Target, a copper chaperone from Sphingobacteriales: MENFNHVLLFKTNISCDADKALVCAMLGDRPGVEKWSVDTEDEDCVLRIVSYTLRHQEIIELINYHGYECRELI

Starting nanobody binder, numbered sequentially along the chain: QLQLVESGGGLVQAGGSLRLSCTASGSPYAMGWFRQGPGKEREFVAVIIVRDGTTYYVDSVKGRFTISRDNAKNTLYLQMNSLKSEDTAVYYCAAYSASPPNNGWYWGKGTRVTVSS

This is the structural model for those sequences.
Amino acid sequence: MENFNHVLLFKTNISCDADKALVCAMLGDRPGVEKWSVDTEDEDCVLRIVSYTLRHQEIIELINYHGYECRELI
Amino acid sequence: QLQLVESGGGLVQAGGSLRLSCTASGSPYAMGWFRQGPGKEREFVAVIIVRDGTTYYVDSVKGRFTISRDNAKNTLYLQMNSLKSEDTAVYYCAAYSASPPNNGWYWGKGTRVTVSS
């Protein structure tokens, strides 16, 4: 069963509006990212990405490269 | 430590233009502008990634504001055109360091912009 995983969820430390703005710059015109949001008020600072072509690891590498923590939220 | 000094704020009539400047010490990963209007929370305006020049803007300023940077002078600019009264705010320069142990955001003191009707 494979048909429901285009929503990717991550625990992060993206915790303020300045962090969110930088993530916007990282994701804003990246191919394969259809939608994204961050709940900075959640204790896990959940990043939600809708993608049909990207996988968790690609997003984790991107976010980690810019100095933020990111891991898959199961 | 990154240190940031803004300038260029002032009083301007609606429809007018201003250019804000911010001189940074150090080598930030990204720089940006935020603003805080009277009685409001600080909000994002624009950001530039230093390495490749990628920019992002809040929707309300797209087409009117342009963020840019002079790498030789380590100076960030915000060109604000077609100003509206809702653009009235204290504008803060911000810089992001990705270099441990000092990774995080650093903020200037702000420069006041007042747009009159």
């Amino acid at each position: 069963m494979e048909n429901f995983n285009h929503v990717l969820l991550f625990k992060t430390n993206i915790s303020c509006d300045a962090d969110k703005a930088l993530v916007c710059a990282m994701l804003g015109d990246r191919p394969g990212v259809e939608k994204w949001s961050v709940d900075t008020e959640d204790e896990d600072c959940v990043l939600r990405i809708v993608s049909y072509t990207l996988r968790h690891q690609e997003i984790i590498e991107l976010i980690n490269y810019h100095g933020y923590e990111c891991r898959e939220l199961i | 430590q990154l240190q940031l000094v803004e300038s260029g704020g002032g009083l301007v009539q609606a429809g007018g233009s201003l250019r804000l400047s911010c001189t940074a010490s150090g080598s930030p990963y990204a720089m940006g502008w935020f603003r805080q209007g009277p009685g409001k929370e600080r909000e994002f305006v624009a950001v530039i990634i230093v390495r490749d020049g990628t920019t992002y803007y809040v929707d309300s300023v797209k087409g009117r504001f342009t963020i840019s940077r002079d790498n030789a002078k380590n100076t960030l600019y915000l060109q604000m055109n077609s100003l509206k009264s809702e653009d009235t705010a204290v504008y803060y320069c911000a810089a992001y360091s990705a270099s441990p142990p000092n990774n995080g955001w650093y903020w200037g003191k702000g420069t006041r912009v007042t747009v009159s009707s």

All structures and outcomes here come from computational predictions of the binding interface, not from measurements.

## Step 1: A30V

Q: The binder's A30 only grazes target L22. What does the mutation A30V do?

A: It ranks worse than the starting design, which remains the parent sequence, the best so far. The variant cannot be placed reliably on the target; perhaps the branched valine is an awkward fit.

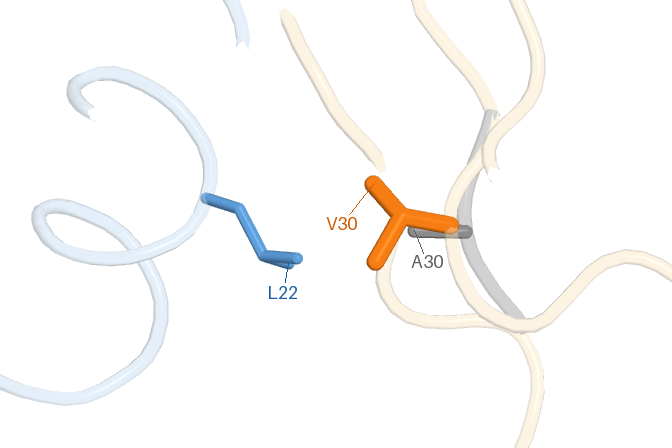
A30V overlaid on the parent's pose, with the old side chain gray, the new one orange and target L22 blue. The close-ups each come from a single predicted structure, whose polar contacts are dashed; a bond that most other predictions lack is treated as absent in the text.

## Step 2: Y29V+V47L+W105L

Q: Binder Y29 rests on target L22 and H66 and hydrogen-bonds to H66, V47 brushes target A21 and A25, and W105 covers target A18 and L22 and hydrogen-bonds to D19. How does Y29V+V47L+W105L fare?

A: It comes out behind in the prediction, with no dependable binding geometry. Neither side-chain hydrogen bond can survive these mutations, but their individual effects cannot be separated.

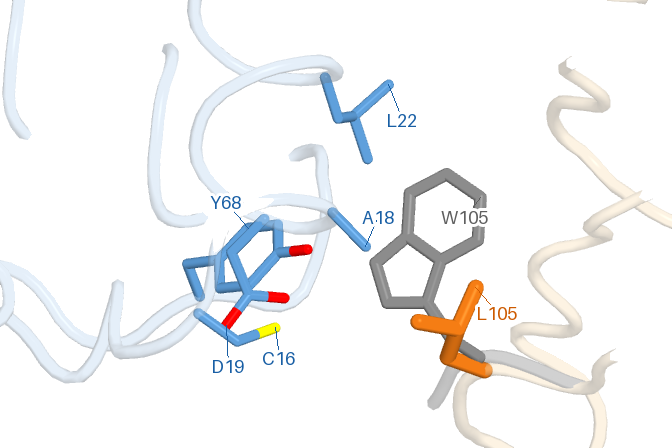
W105L overlaid on the parent's pose, near target A18, D19 and L22.

## Step 3: Y29N

Q: Binder Y29 lies against target L22 and H66, with a hydrogen bond to the latter. What follows from Y29N?

A: The variant ranks better and becomes the parent sequence. N29 makes no consistent contact with the target, so the contacts do not explain the gain, though the tyrosine appears dispensable.

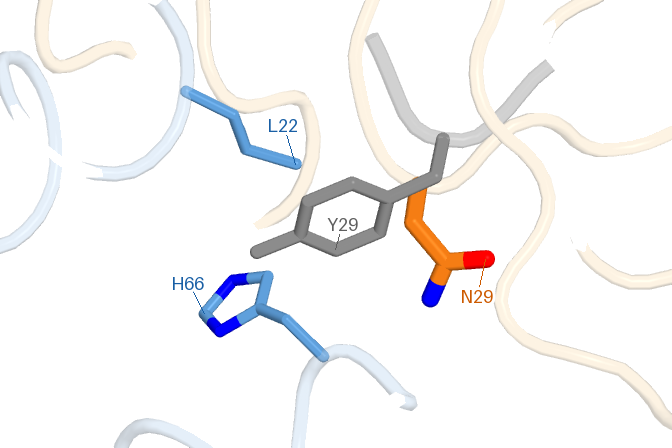
Y29N beside target L22 and H66.

## Step 4: W105V

Q: Binder W105 meets a target helix at A18 and L22 and hydrogen-bonds to D19. What is expected of W105V?

A: It is expected to reduce affinity sharply, and no reliable complex emerges. Valine has neither the broad ring nor the NH donor of tryptophan, which may be why.

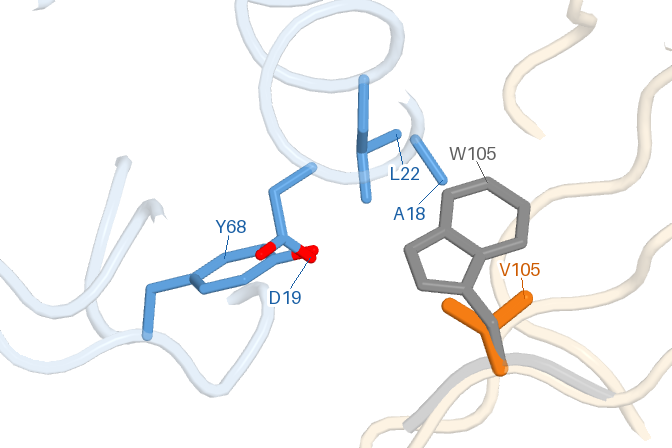
W105V overlaid on the parent's pose, near target A18, D19 and L22.

## Step 5: Y96A

Q: Binder Y96 sits against target L22 and Y68 and hydrogen-bonds to the H66 backbone. How does Y96A rank?

A: Far worse, and the binder's placement becomes uncertain. Alanine probably leaves a gap where the ring was, and its side chain cannot hydrogen-bond.

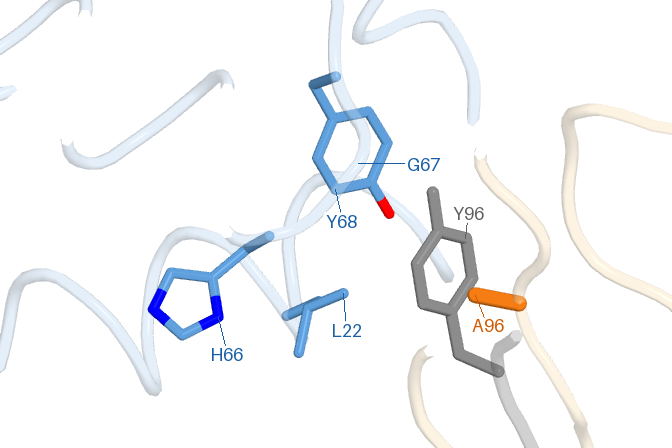
Y96A with target L22, H66 and Y68.

## Step 6: R51N+Y56L+Y96E

Q: Binder R51 leans on target Y65, Y56 on target C24 and A25, and Y96 on target L22 and Y68, with a hydrogen bond to the H66 backbone. What does R51N+Y56L+Y96E do?

A: The combination is predicted to be very damaging and yields no trustworthy arrangement. A charge beside the target's nonpolar L22 is a plausible cause, but the step isolates none of the mutations.

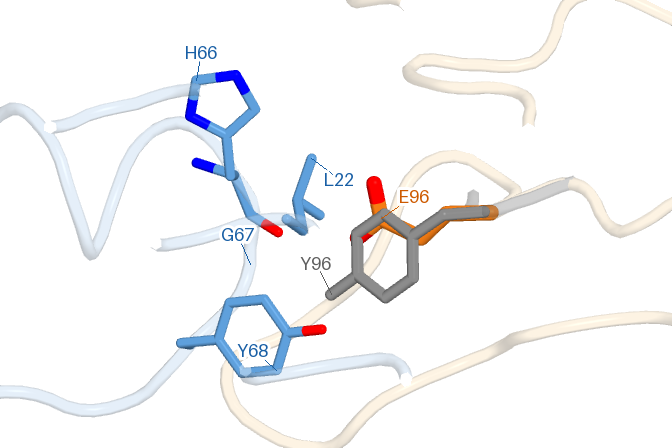
Y96E overlaid on the parent's pose, near target L22, H66 and Y68.

## Step 7: W105H

Q: The binder's W105 ring spans target A18 and L22 and donates a hydrogen bond to D19. What happens with W105H?

A: It falls far behind in the prediction, without a settled position on the target. Histidine is aromatic and can donate a hydrogen bond, so tryptophan's size and hydrophobicity probably matter too.

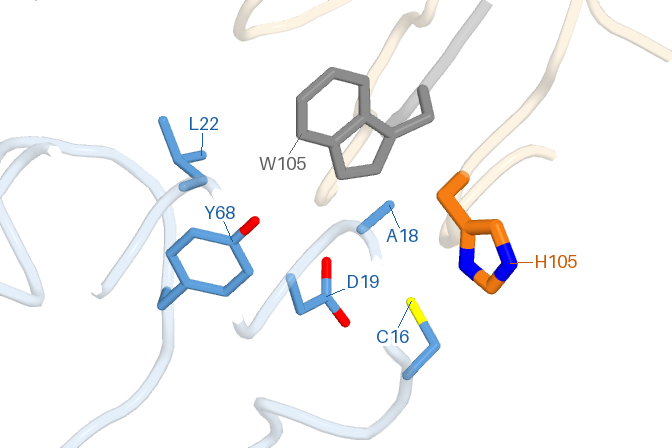
W105H with target A18, D19 and L22.

## Step 8: W105I

Q: W105I puts isoleucine where the binder's tryptophan contacts target A18, D19 and L22. How does it compare with the parent sequence?

A: It ranks far worse. No convincing complex is modelled, suggesting that hydrophobicity alone is not enough here.

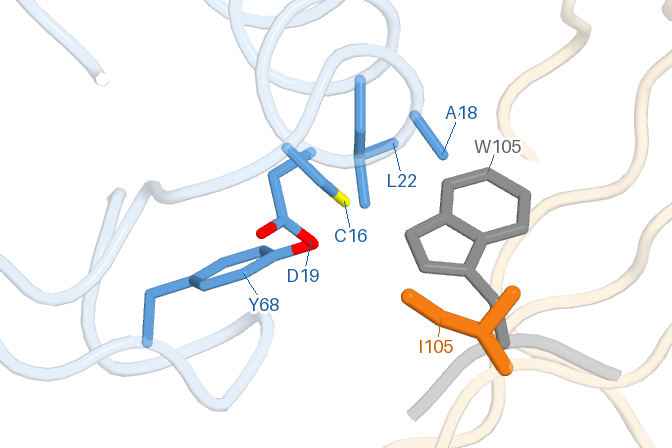
W105I overlaid on the parent's pose, near target A18, D19 and L22.

## Step 9: T54W

Q: Binder T54 just reaches target A25. What is the effect of T54W?

A: The mutation is expected to reduce affinity. W54 lies against target R30 and L62, so new contacts are no guarantee of a gain; they leave this loss unexplained.

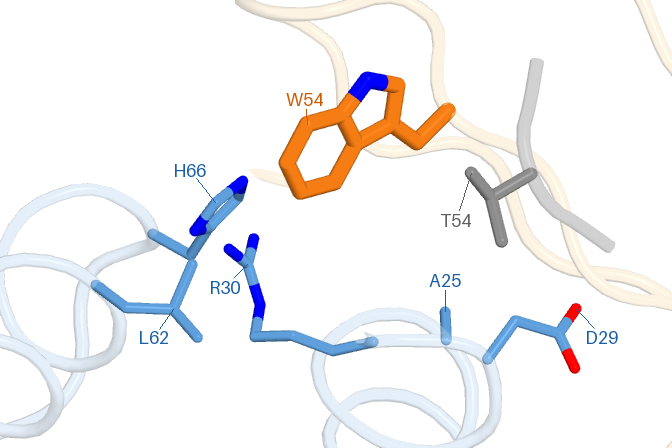
T54W with target A25, R30 and L62.

## Step 10: Y56L

Q: Binder Y56 rests on the target's helical C24 and A25. How does Y56L fare alone?

A: It is predicted to be tolerated, ranking about level, and the parent sequence keeps Y56. L56 touches the same residues, so leucine seems able to cover this small nonpolar patch.

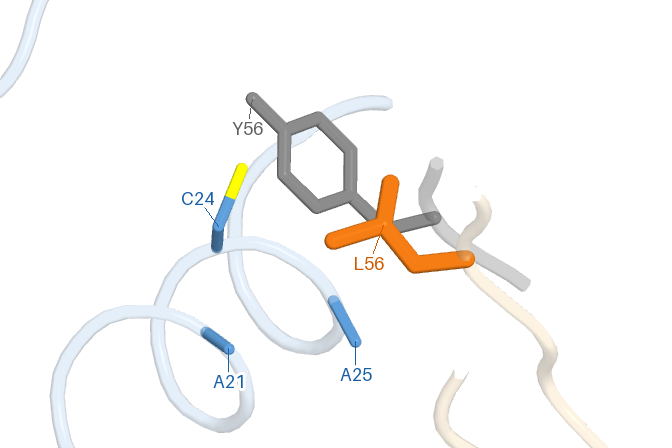
Y56L with target A21, C24 and A25.

## Step 11: W105G

Q: Binder W105 engages target A18, D19 and L22. What is predicted for W105G?

A: A large loss of affinity is expected, and the binder has no well-defined placement. With no side chain, glycine presumably forfeits both the packing and the bond to D19.

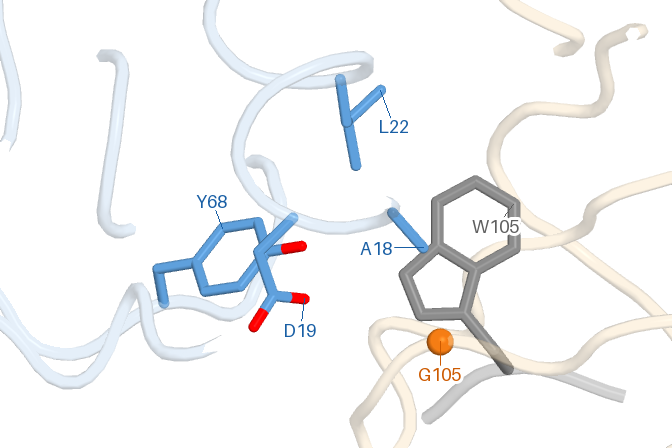
W105G with target A18, D19 and L22.

## Step 12: I49L

Q: Binder I49 sits against target L22 and A25. Where does I49L rank?

A: It comes out far ahead in the prediction and joins Y29N in the parent sequence. L49 keeps both contacts and adds target M26 and H66. Binder V47 now nestles against target A21 and L22, and binder R51 hydrogen-bonds to the backbone of target Y65. Leucine is the same size as isoleucine but branches farther from the backbone, a shape that probably seats better among these helical residues.

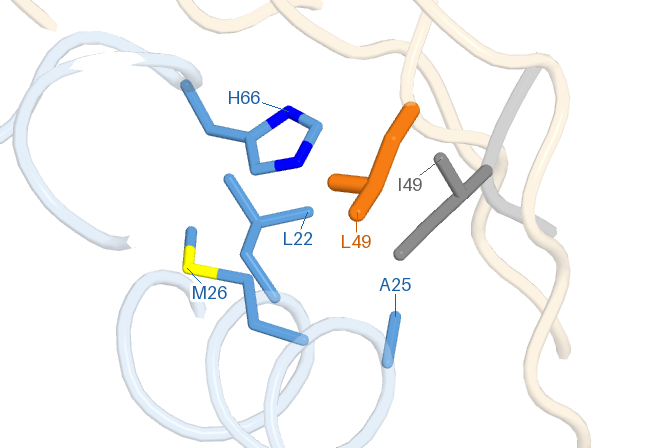
I49L with target L22, A25, M26 and H66.

## Step 13: Y96I

Q: Binder Y96 still lies against target L22 and Y68, and now hydrogen-bonds to the G67 backbone. What does Y96I do?

A: It is predicted to be strongly damaging. I96 only skims L22 and Y68, the hydrogen bond disappears, and binder A98 loses contact with target G67. Isoleucine is probably too short to replace the ring.

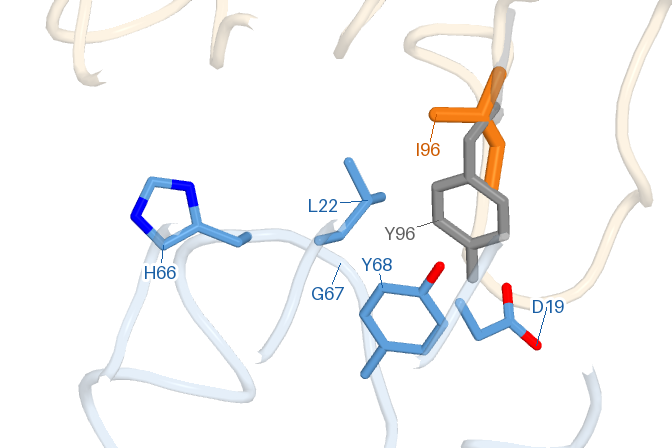
Y96I with target L22, G67 and Y68.

## Step 14: Y96L

Q: Y96L replaces the binder tyrosine that links target L22, Y68 and the G67 backbone. What is the outcome?

A: The variant ranks far worse. L96 maintains contact with L22 and Y68 but lacks the hydrogen bond, suggesting that tyrosine's hydroxyl, its flat ring or both are important.

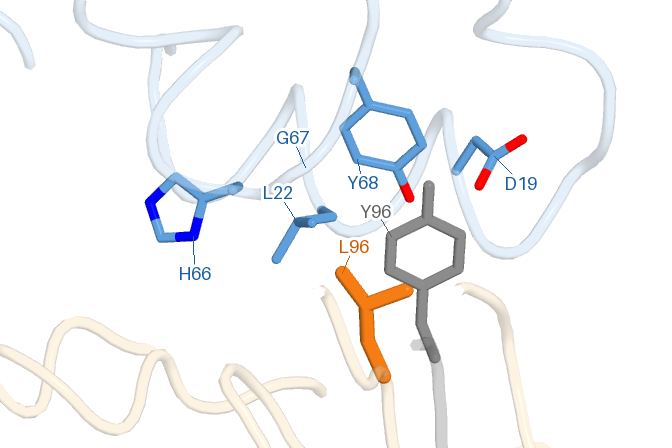
Y96L with target L22, G67 and Y68.

## Step 15: W105E

Q: Binder W105 covers target A18 and L22 and hydrogen-bonds to D19. How does W105E fare?

A: It trails far behind in the prediction. E105 instead meets target C16 and D17, where like charges probably repel between E105 and D17. Binder A30, V47 and L49 all lose target L22. Binder N29 gains contact with target Y68 and a hydrogen bond to the H66 backbone, and binder D52 reaches target Y65, but these apparently do not compensate.

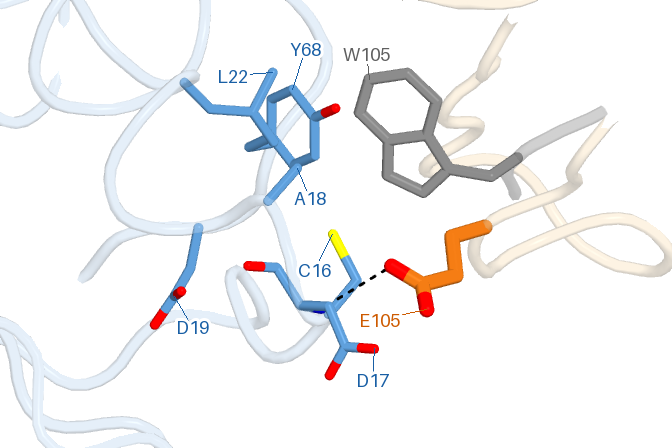
W105E with target C16, D17, A18, D19 and L22.

## Step 16: Y56M

Q: Binder Y56 contacts target C24 and A25. What is expected of Y56M?

A: It is expected to reduce affinity greatly. M56 touches the same residues, so the contacts offer no explanation. Methionine's flexibility might cost more than leucine's, although leucine was tested before I49L entered the parent sequence.

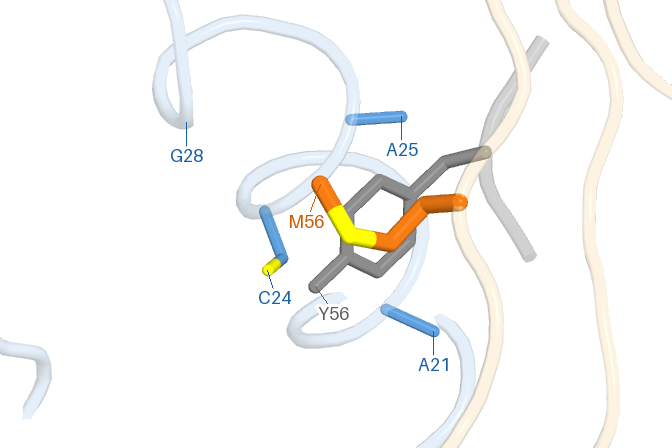
Y56M with target C24 and A25.

## Step 17: T54S+P101G+N103K

Q: Binder T54 now rests on target A25, while binder P101 and N103 have no consistent target contact. How does T54S+P101G+N103K rank?

A: It ranks better, and all three mutations enter the parent sequence. S54 only brushes target A25, G101 makes no lasting contact, and K103 grazes target N13. A new hydrogen bond from binder D52 to target H66 may contribute, but no single mutation can be credited.

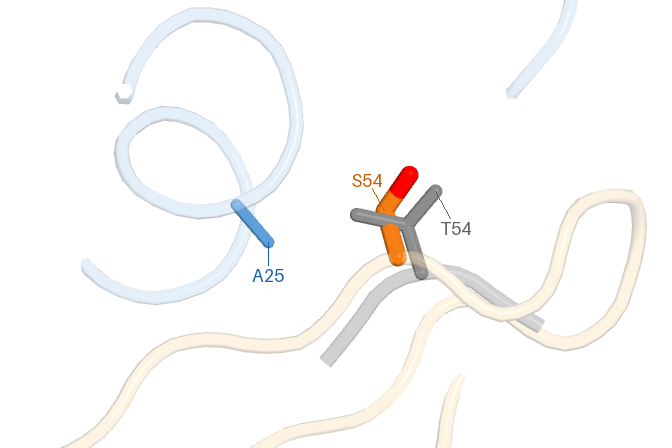
T54S beside target A25.

## What this target favors

The best design carries Y29N+I49L+T54S+P101G+N103K, ranks far better than the start and has a confidently predicted interface.

Its sequence: QLQLVESGGGLVQAGGSLRLSCTASGSPNAMGWFRQGPGKEREFVAVILVRDGSTYYVDSVKGRFTISRDNAKNTLYLQMNSLKSEDTAVYYCAAYSASPGNKGWYWGKGTRVTVSS

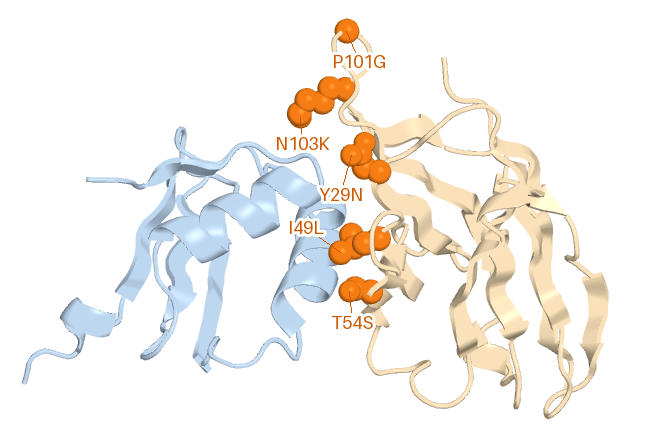
The final complex, with the target pale blue, the binder pale orange and side chains that differ from the start as orange spheres.

The predictions favor nonpolar coverage of the target's helical face at A18, A21, L22, A25 and M26. Target L22 is the center, contacted by binder A30, V47, L49, Y96 and W105, while binder F34 and F44 cover target A18 and A21, respectively. At binder position 49, leucine is strongly preferred to isoleucine.

They also favor two aromatic binder residues that combine packing with a hydrogen bond: W105, bonded to target D19, and Y96, bonded to the backbone of target G67. Every tested replacement of either ranks worse. Binder R51, D52 and A98 add contacts along target Y65 to G67. At binder position 56, tyrosine or, in the one background tested, leucine suits target C24 and A25, and position 29 does better with asparagine than with tyrosine.

In the binder, the predictions argue against smaller side chains at 96 or 105, a negative charge at 105 near target D17, valine at 30, tryptophan at 54 and methionine at 56.